User: The target is a DUF192 domain-containing protein from unclassified Nitrospirota.

Target sequence: MRSEAPKIYNVTLLCDTPDLRTKGLQGFRQLEQDEAALFVFERTGPVSFWMGSVTFPIDIIFIGPDSKVGRVYPFCKPASLDVYPSIGSVKWVIETAAGSGISVGDSVKFSSELGARSAE

Starting nanobody: QVQLVESGGGLVQAGGSLRLSCAVSGRTSSVIFAGWFRQAPGKEREFVATIIVKSGDTLYADSVKGRFTISRDTAKNMVFLQMNSLKIEDTALYYCAVRTRLRSRAIQDHDPPDYWGQGTQVTVSS

A model of the two together, with the target as the first chain:
Amino acid sequence: MRSEAPKIYNVTLLCDTPDLRTKGLQGFRQLEQDEAALFVFERTGPVSFWMGSVTFPIDIIFIGPDSKVGRVYPFCKPASLDVYPSIGSVKWVIETAAGSGISVGDSVKFSSELGARSAE
Amino acid sequence: QVQLVESGGGLVQAGGSLRLSCAVSGRTSSVIFAGWFRQAPGKEREFVATIIVKSGDTLYADSVKGRFTISRDTAKNMVFLQMNSLKIEDTALYYCAVRTRLRSRAIQDHDPPDYWGQGTQVTVSS
């Protein structure tokens, strides 16, 4: 059985403050397939998302403090009024272009370089 | 305007069970999340559980997961919290709460809801 290489995303938007998490990808253009928005929560706990005024379809990926994907909502549509809750406690959320192929149980690693670049 | 009235609180021994009810009235069609918070003496109010009205999806605080179950009767505009395997640390004033507005793309468990009930006391004795 072949092992797959990890999928690598460039974080183009880091949402690590309440204001940034409030806005998210609202006002942004379509993400490229190797781009992501990363949401960081100071405390772990259940989180829900909604599309707001995001204008392109995305995958919403919920990641627990164990660095594993706990839930995925693929192909979230613009203008949807649906609410997308996590299962259990969440430390991070990744939003990608729709059709990422990310699955529940996948392991996620975060680079300190990505964090340092986002803070700059 | 939404009004919330809790009931079902009381005194119960550790290991026991209790069911809380919340009657929701007023503009009930505006309710997006309905849930429960609690406040123990000397502590901050903390999230317990919530249900998303349209989907029926539920969220729980880690401290109650597996012991508490939130449910809803949509036709009667009632929200329930079934509390099993109660512990002394579950002693608190329990508030029904609802969210009727979405302002942020990300809604965290501790974000304040839009409306609160008066609270119902749950006391767990050893």

Reply: Every structure and binding outcome here is predicted, and none is measured.

User: Numbering each chain sequentially, what does changing the binder's aspartate 109 to asparagine do?

Reply: It is predicted to be advantageous, and becomes the current lead. This CDR3 residue keeps its packing and backbone hydrogen bond with the target's Pro46, and adds hydrogen bonds to Ser48. The likely reason is that an amide can donate hydrogen bonds, which a carboxylate cannot.

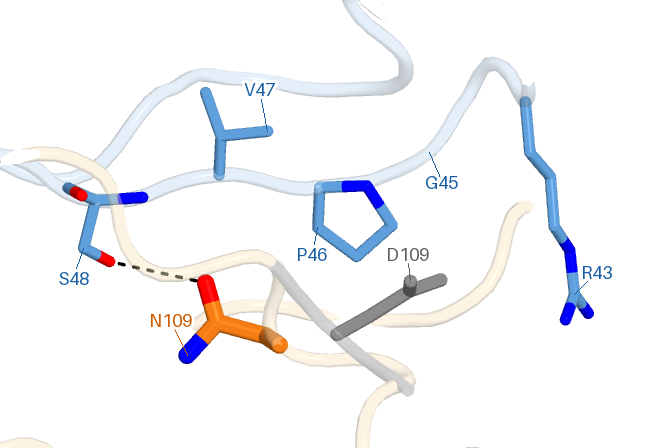
Aspartate 109 to asparagine, with the old side chain gray, the new one orange and target residues, including Pro46 and Ser48, blue. Here and below, any dashes link polar atoms that lie close in one sampled model; the discussion ignores those that don't recur across predictions.

User: What about aspartate 57 to methionine with alanine 106 to tryptophan?

Reply: That is a much poorer predicted binder. In CDR2, Met57 adds the target's Tyr73 to its Pro85 contact. In CDR3, Trp106 retains the target's Arg21, Phe41 and Phe49 but loses Phe39, and both neighboring binder residues lose contacts. The bulky ring may displace the loop, though neither change is isolated.

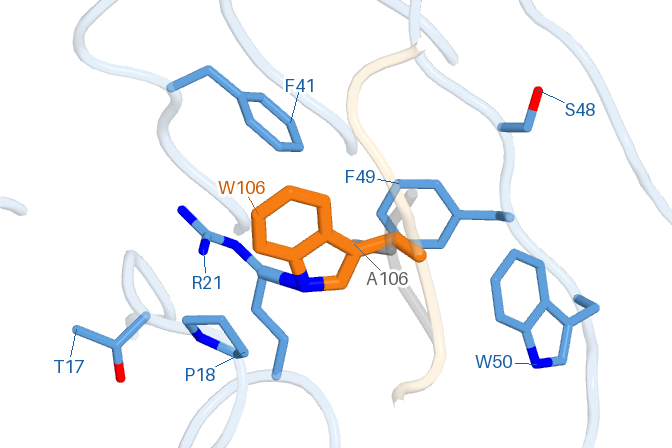
Alanine 106 to tryptophan, beside target Arg21, Phe41 and Phe49.

User: And isoleucine 107 to tryptophan?

Reply: It is predicted to be severely damaging, with no reliable complex emerging. Ile107 packs against the target's Ser48 and pairs with it backbone to backbone. An indole may be too large to let the chains lie that close.

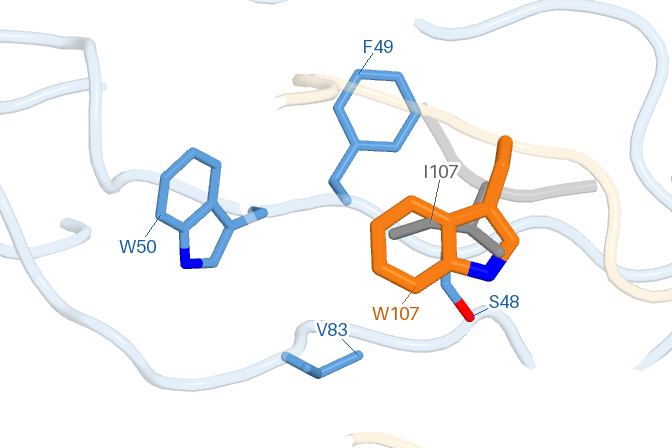
Isoleucine 107 to tryptophan, near target Ser48 and Trp50.

User: Suppose aspartate 57 to glutamate accompanies isoleucine 107 to tryptophan?

Reply: The pair is predicted to bind far more weakly than the current lead, and its placement is again uncertain. Trp107 does that alone, so this round says little about Glu57.

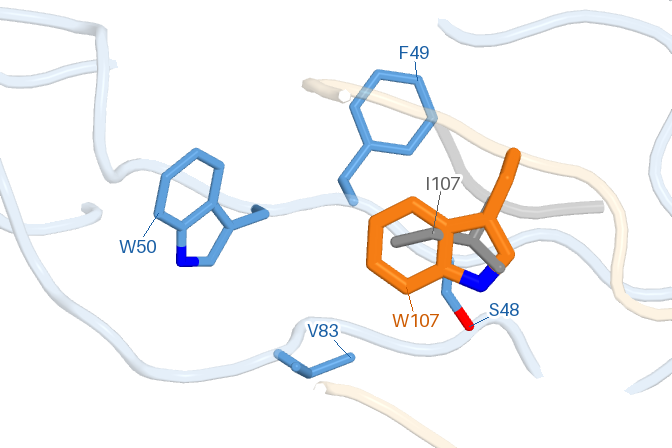
Isoleucine 107 to tryptophan, with target Ser48, Phe49 and Val83.

User: How does arginine 105 to phenylalanine fare?

Reply: It is a far poorer predicted binder, without a dependable binding mode. Arg105 in CDR3 forms a salt bridge with the target's Glu95 and hydrogen bonds to the backbone of Thr22, Trp50 and Met51. Phenylalanine has neither charge nor side-chain donors, so it probably removes an anchor.

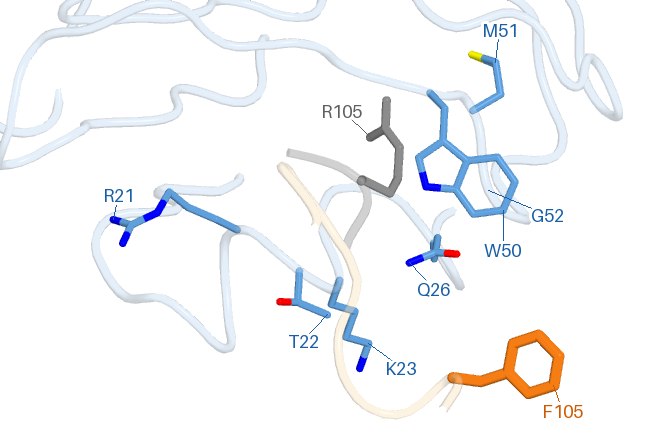
Arginine 105 to phenylalanine, overlaid on the earlier design's pose near target Thr22, Trp50 and Met51.

User: What happens with leucine 59 to glutamate?

Reply: The change is predicted to be very damaging. Leu59 in CDR2 touches the target's Pro46 and Pro85, whereas glutamate keeps only Pro46. Binder Asn109 also loses its backbone bond to Pro46, and Asp62 its bond to target Ser89. A charge seems ill suited between two nonpolar rings.

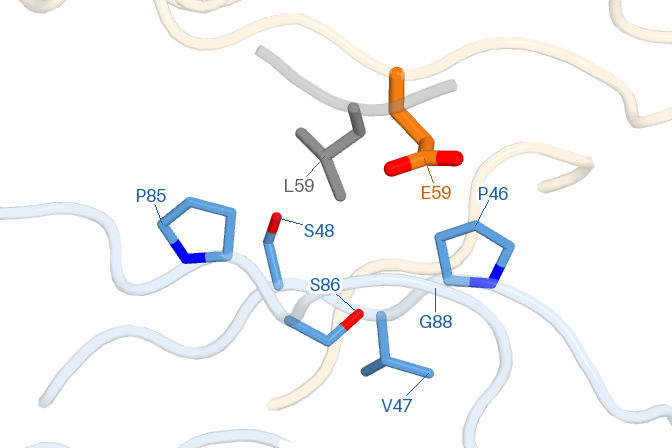
Leucine 59 to glutamate, near target Pro46 and Pro85.

User: And leucine 59 to tyrosine?

Reply: This too is predicted to bind much more weakly. Tyrosine gains a hydrogen bond to the target's Ser86 backbone but gives up Pro85, while binder Phe33 leaves target Ser48 and Val83. Both replacements lose Pro85, suggesting that leucine's shape matters along with its hydrophobicity.

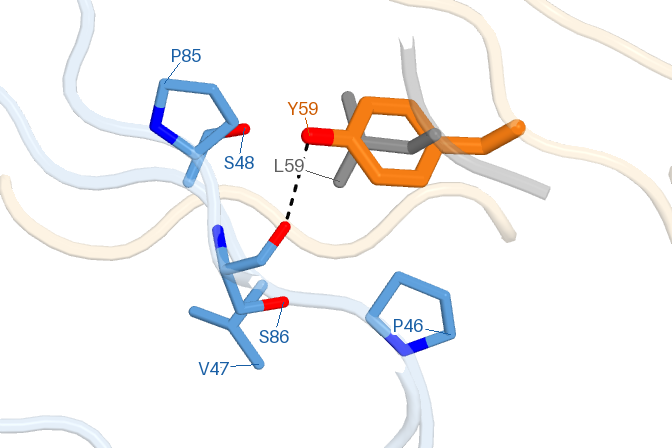
Leucine 59 to tyrosine, with target Pro46, Pro85 and Ser86.

User: What does leucine 102 to tyrosine do?

Reply: It makes a much poorer predicted binder. This CDR3 residue stays against the target's Trp50 and adds Val83, while binder Leu59 loses target Pro46. These modest shifts do not explain so large a drop.

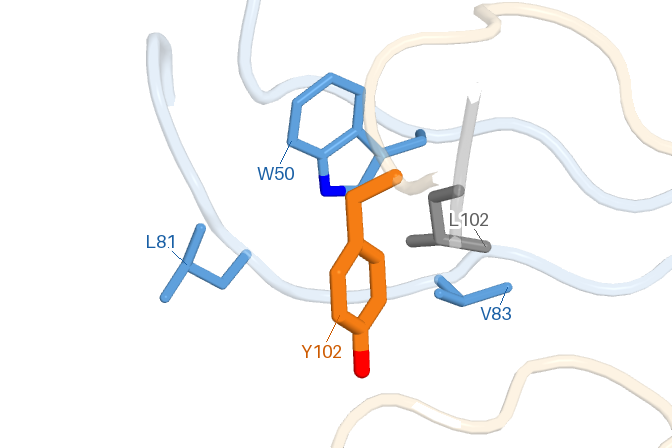
Leucine 102 to tyrosine, beside target Trp50 and Val83.

User: How about aspartate 57 to glutamate with asparagine 109 to histidine?

Reply: Together they are predicted to bind more tightly, and both join Asp109's neutral replacement as gains, with His109 succeeding Asn109 in the current lead. Glu57 keeps the target's Pro85 and forms a salt bridge with Arg71, plausibly through its longer reach. His109 drops the bond to the target's Ser48 backbone but keeps the one to its side chain, and packs along Pro46, Val47 and Ser48. Either change could account for the gain.

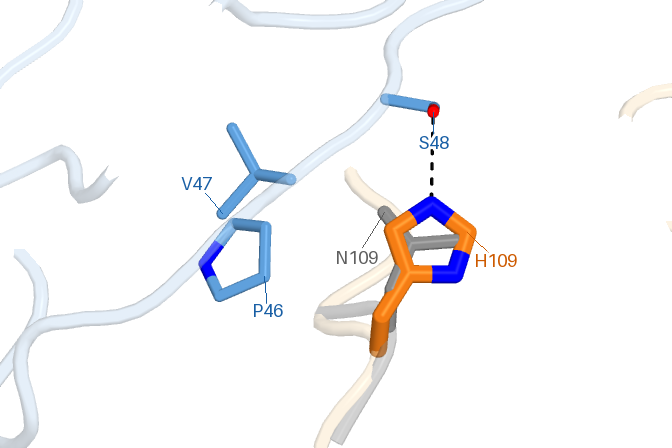
Asparagine 109 to histidine, along target Pro46, Val47 and Ser48.

User: What about alanine 106 to arginine?

Reply: It is predicted to be severely damaging, and no trustworthy complex forms. Ala106 sits against the target's Phe41 and Phe49. Considering the earlier tryptophan too, this spot probably has room for only a small side chain, and the target's nearby Arg21 may repel a positive charge.

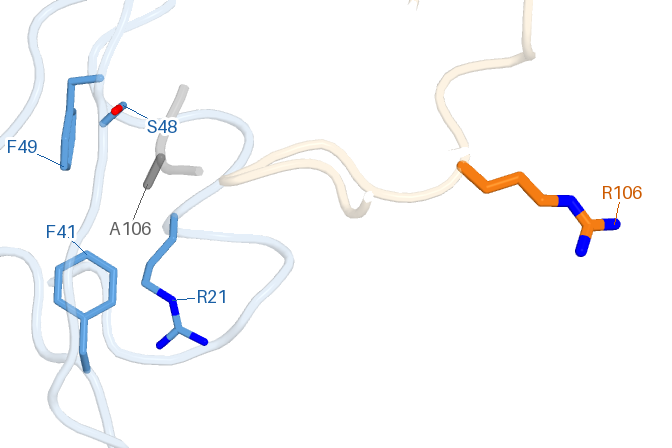
Alanine 106 to arginine, overlaid on the earlier design's pose near target Arg21, Phe41 and Phe49.

User: And glutamine 108 to histidine with histidine 109 to phenylalanine?

Reply: That combination is a poorer predicted binder. His108 keeps the target's Phe41 and adds Arg43, Gly45 and Val47. Phe109 packs as histidine does but cannot hydrogen bond to target Ser48, and binder Arg105 loses its bond to target Met51. The lost bonds may outweigh the extra packing, though the changes cannot be judged separately.

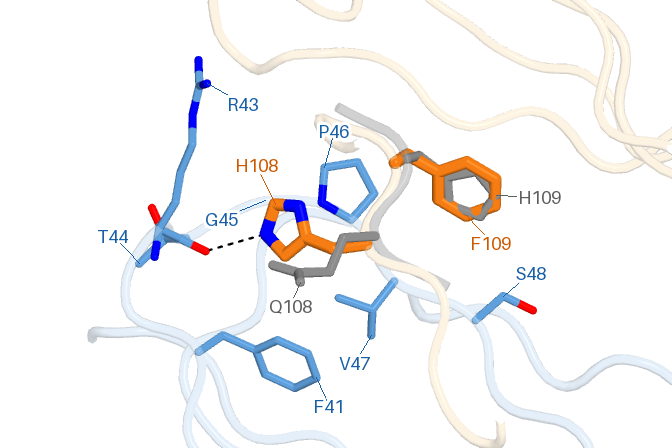
Glutamine 108 to histidine and histidine 109 to phenylalanine, near target Phe41, Arg43 and Ser48.

User: What if isoleucine 107 to tryptophan comes with glutamine 108 to glycine?

Reply: This variant is predicted to bind far more weakly, with no credible placement. Glycine removes the side chain that meets the target's Phe41, and any added flexibility does not rescue Trp107. Its own effect remains hidden.

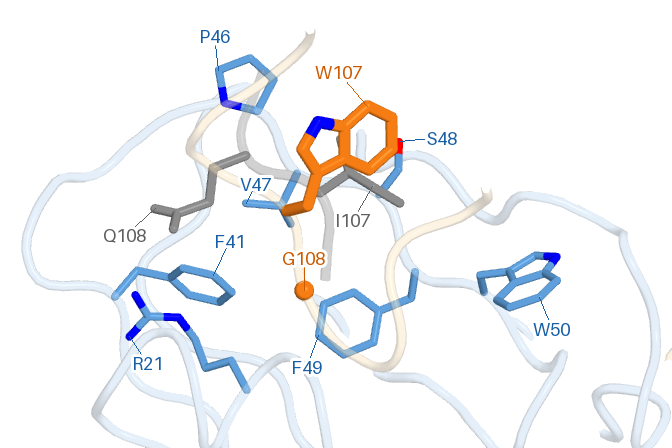
Isoleucine 107 to tryptophan and glutamine 108 to glycine, near target Phe41 and Ser48.

User: How do phenylalanine 33 to tyrosine and glutamine 108 to asparagine fare?

Reply: They are predicted to be damaging. Tyr33 in CDR1 keeps its packing and adds a hydrogen bond to the target's Ser48, but binder Ile107 stops packing there. The shorter Asn108 trades the target's Phe41 for Val47 and the Arg43 backbone. Either loss could be responsible.

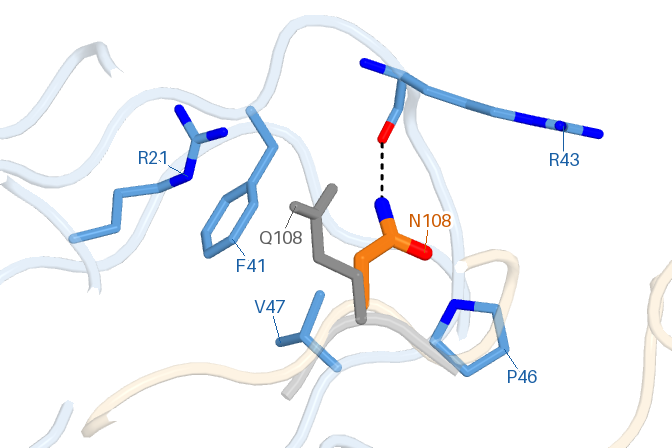
Glutamine 108 to asparagine, near target Phe41, Arg43 and Val47.

User: What about isoleucine 52 to methionine with histidine 110 to alanine?

Reply: The result is a poorer predicted binder. Met52 in CDR2 keeps the target's Val83 but loses Pro85, and Ala110 in CDR3 only grazes Arg43, which histidine rests against. Thinner packing at either site may explain it.

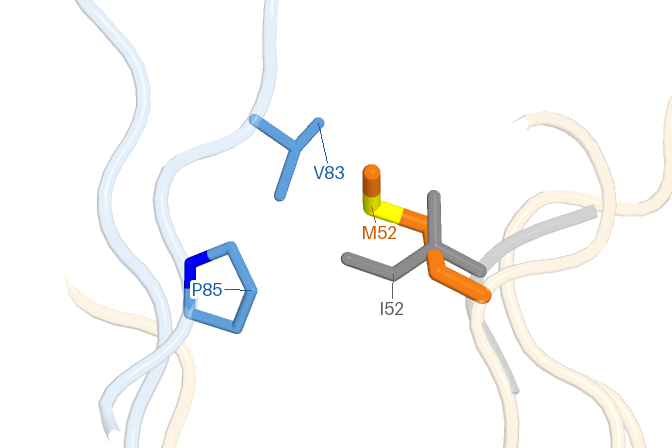
Isoleucine 52 to methionine, beside target Val83 and Pro85.

User: And histidine 110 to tyrosine?

Reply: It is predicted to be tolerated, leaving the current lead in place. Tyrosine still lies against the target's Arg43, adds a hydrogen bond to its backbone and touches Gly45, with no clear benefit. Either ring seems to serve.

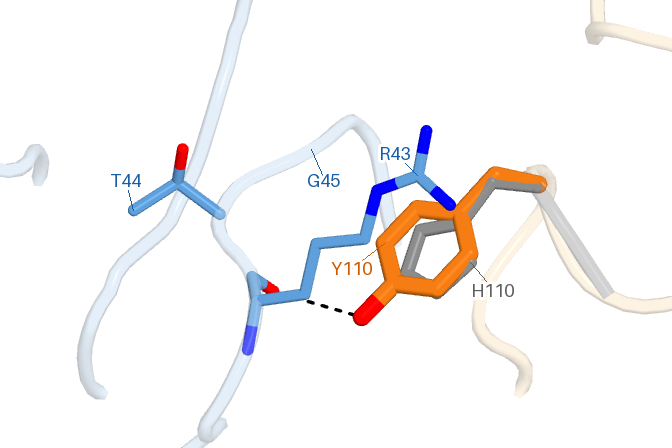
Histidine 110 to tyrosine, near target Arg43 and Gly45.

User: Which design is best overall?

Reply: The one carrying aspartate 57 to glutamate and aspartate 109 to histidine. It is a far better predicted binder than the start, and its interface is modelled with confidence.

Final sequence: QVQLVESGGGLVQAGGSLRLSCAVSGRTSSVIFAGWFRQAPGKEREFVATIIVKSGETLYADSVKGRFTISRDTAKNMVFLQMNSLKIEDTALYYCAVRTRLRSRAIQHHDPPDYWGQGTQVTVSS

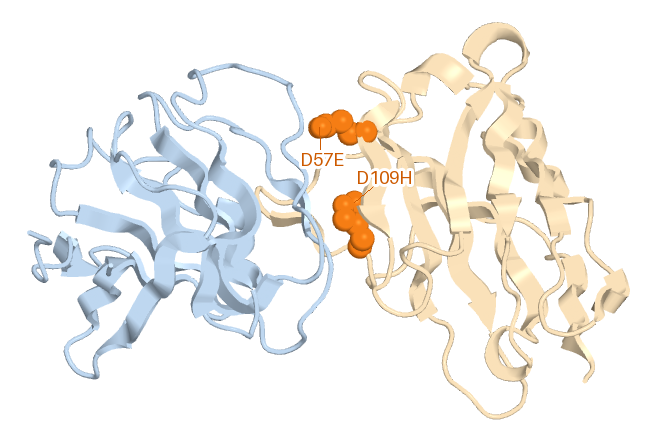
The final complex, with the target pale blue, the binder pale orange and side chains that differ from the start as orange spheres.

User: So what does this target want from a binder?

Reply: The predictions favor a CDR3 that makes backbone hydrogen bonds to the target's Pro46, Ser48 and Trp50. Within that loop, they favor arginine at 105 for the target's Glu95, a small residue at 106 against its phenylalanines, and isoleucine at 107. Position 109 suits histidine or asparagine, able to bond to target Ser48, and 110 accepts histidine or tyrosine. Leu102 is worth keeping, as is Gln108, though the latter is never changed alone.

In CDR2, they favor Leu59 between the target's two prolines and, less certainly, Ile52 against Val83 and Pro85, and Glu57 reaching Arg71. They argue against bulk at binder positions 106 and 107, tyrosine at 59 or 102, glutamate at 59, and phenylalanine at 105. New contacts often fail to help when existing ones are lost.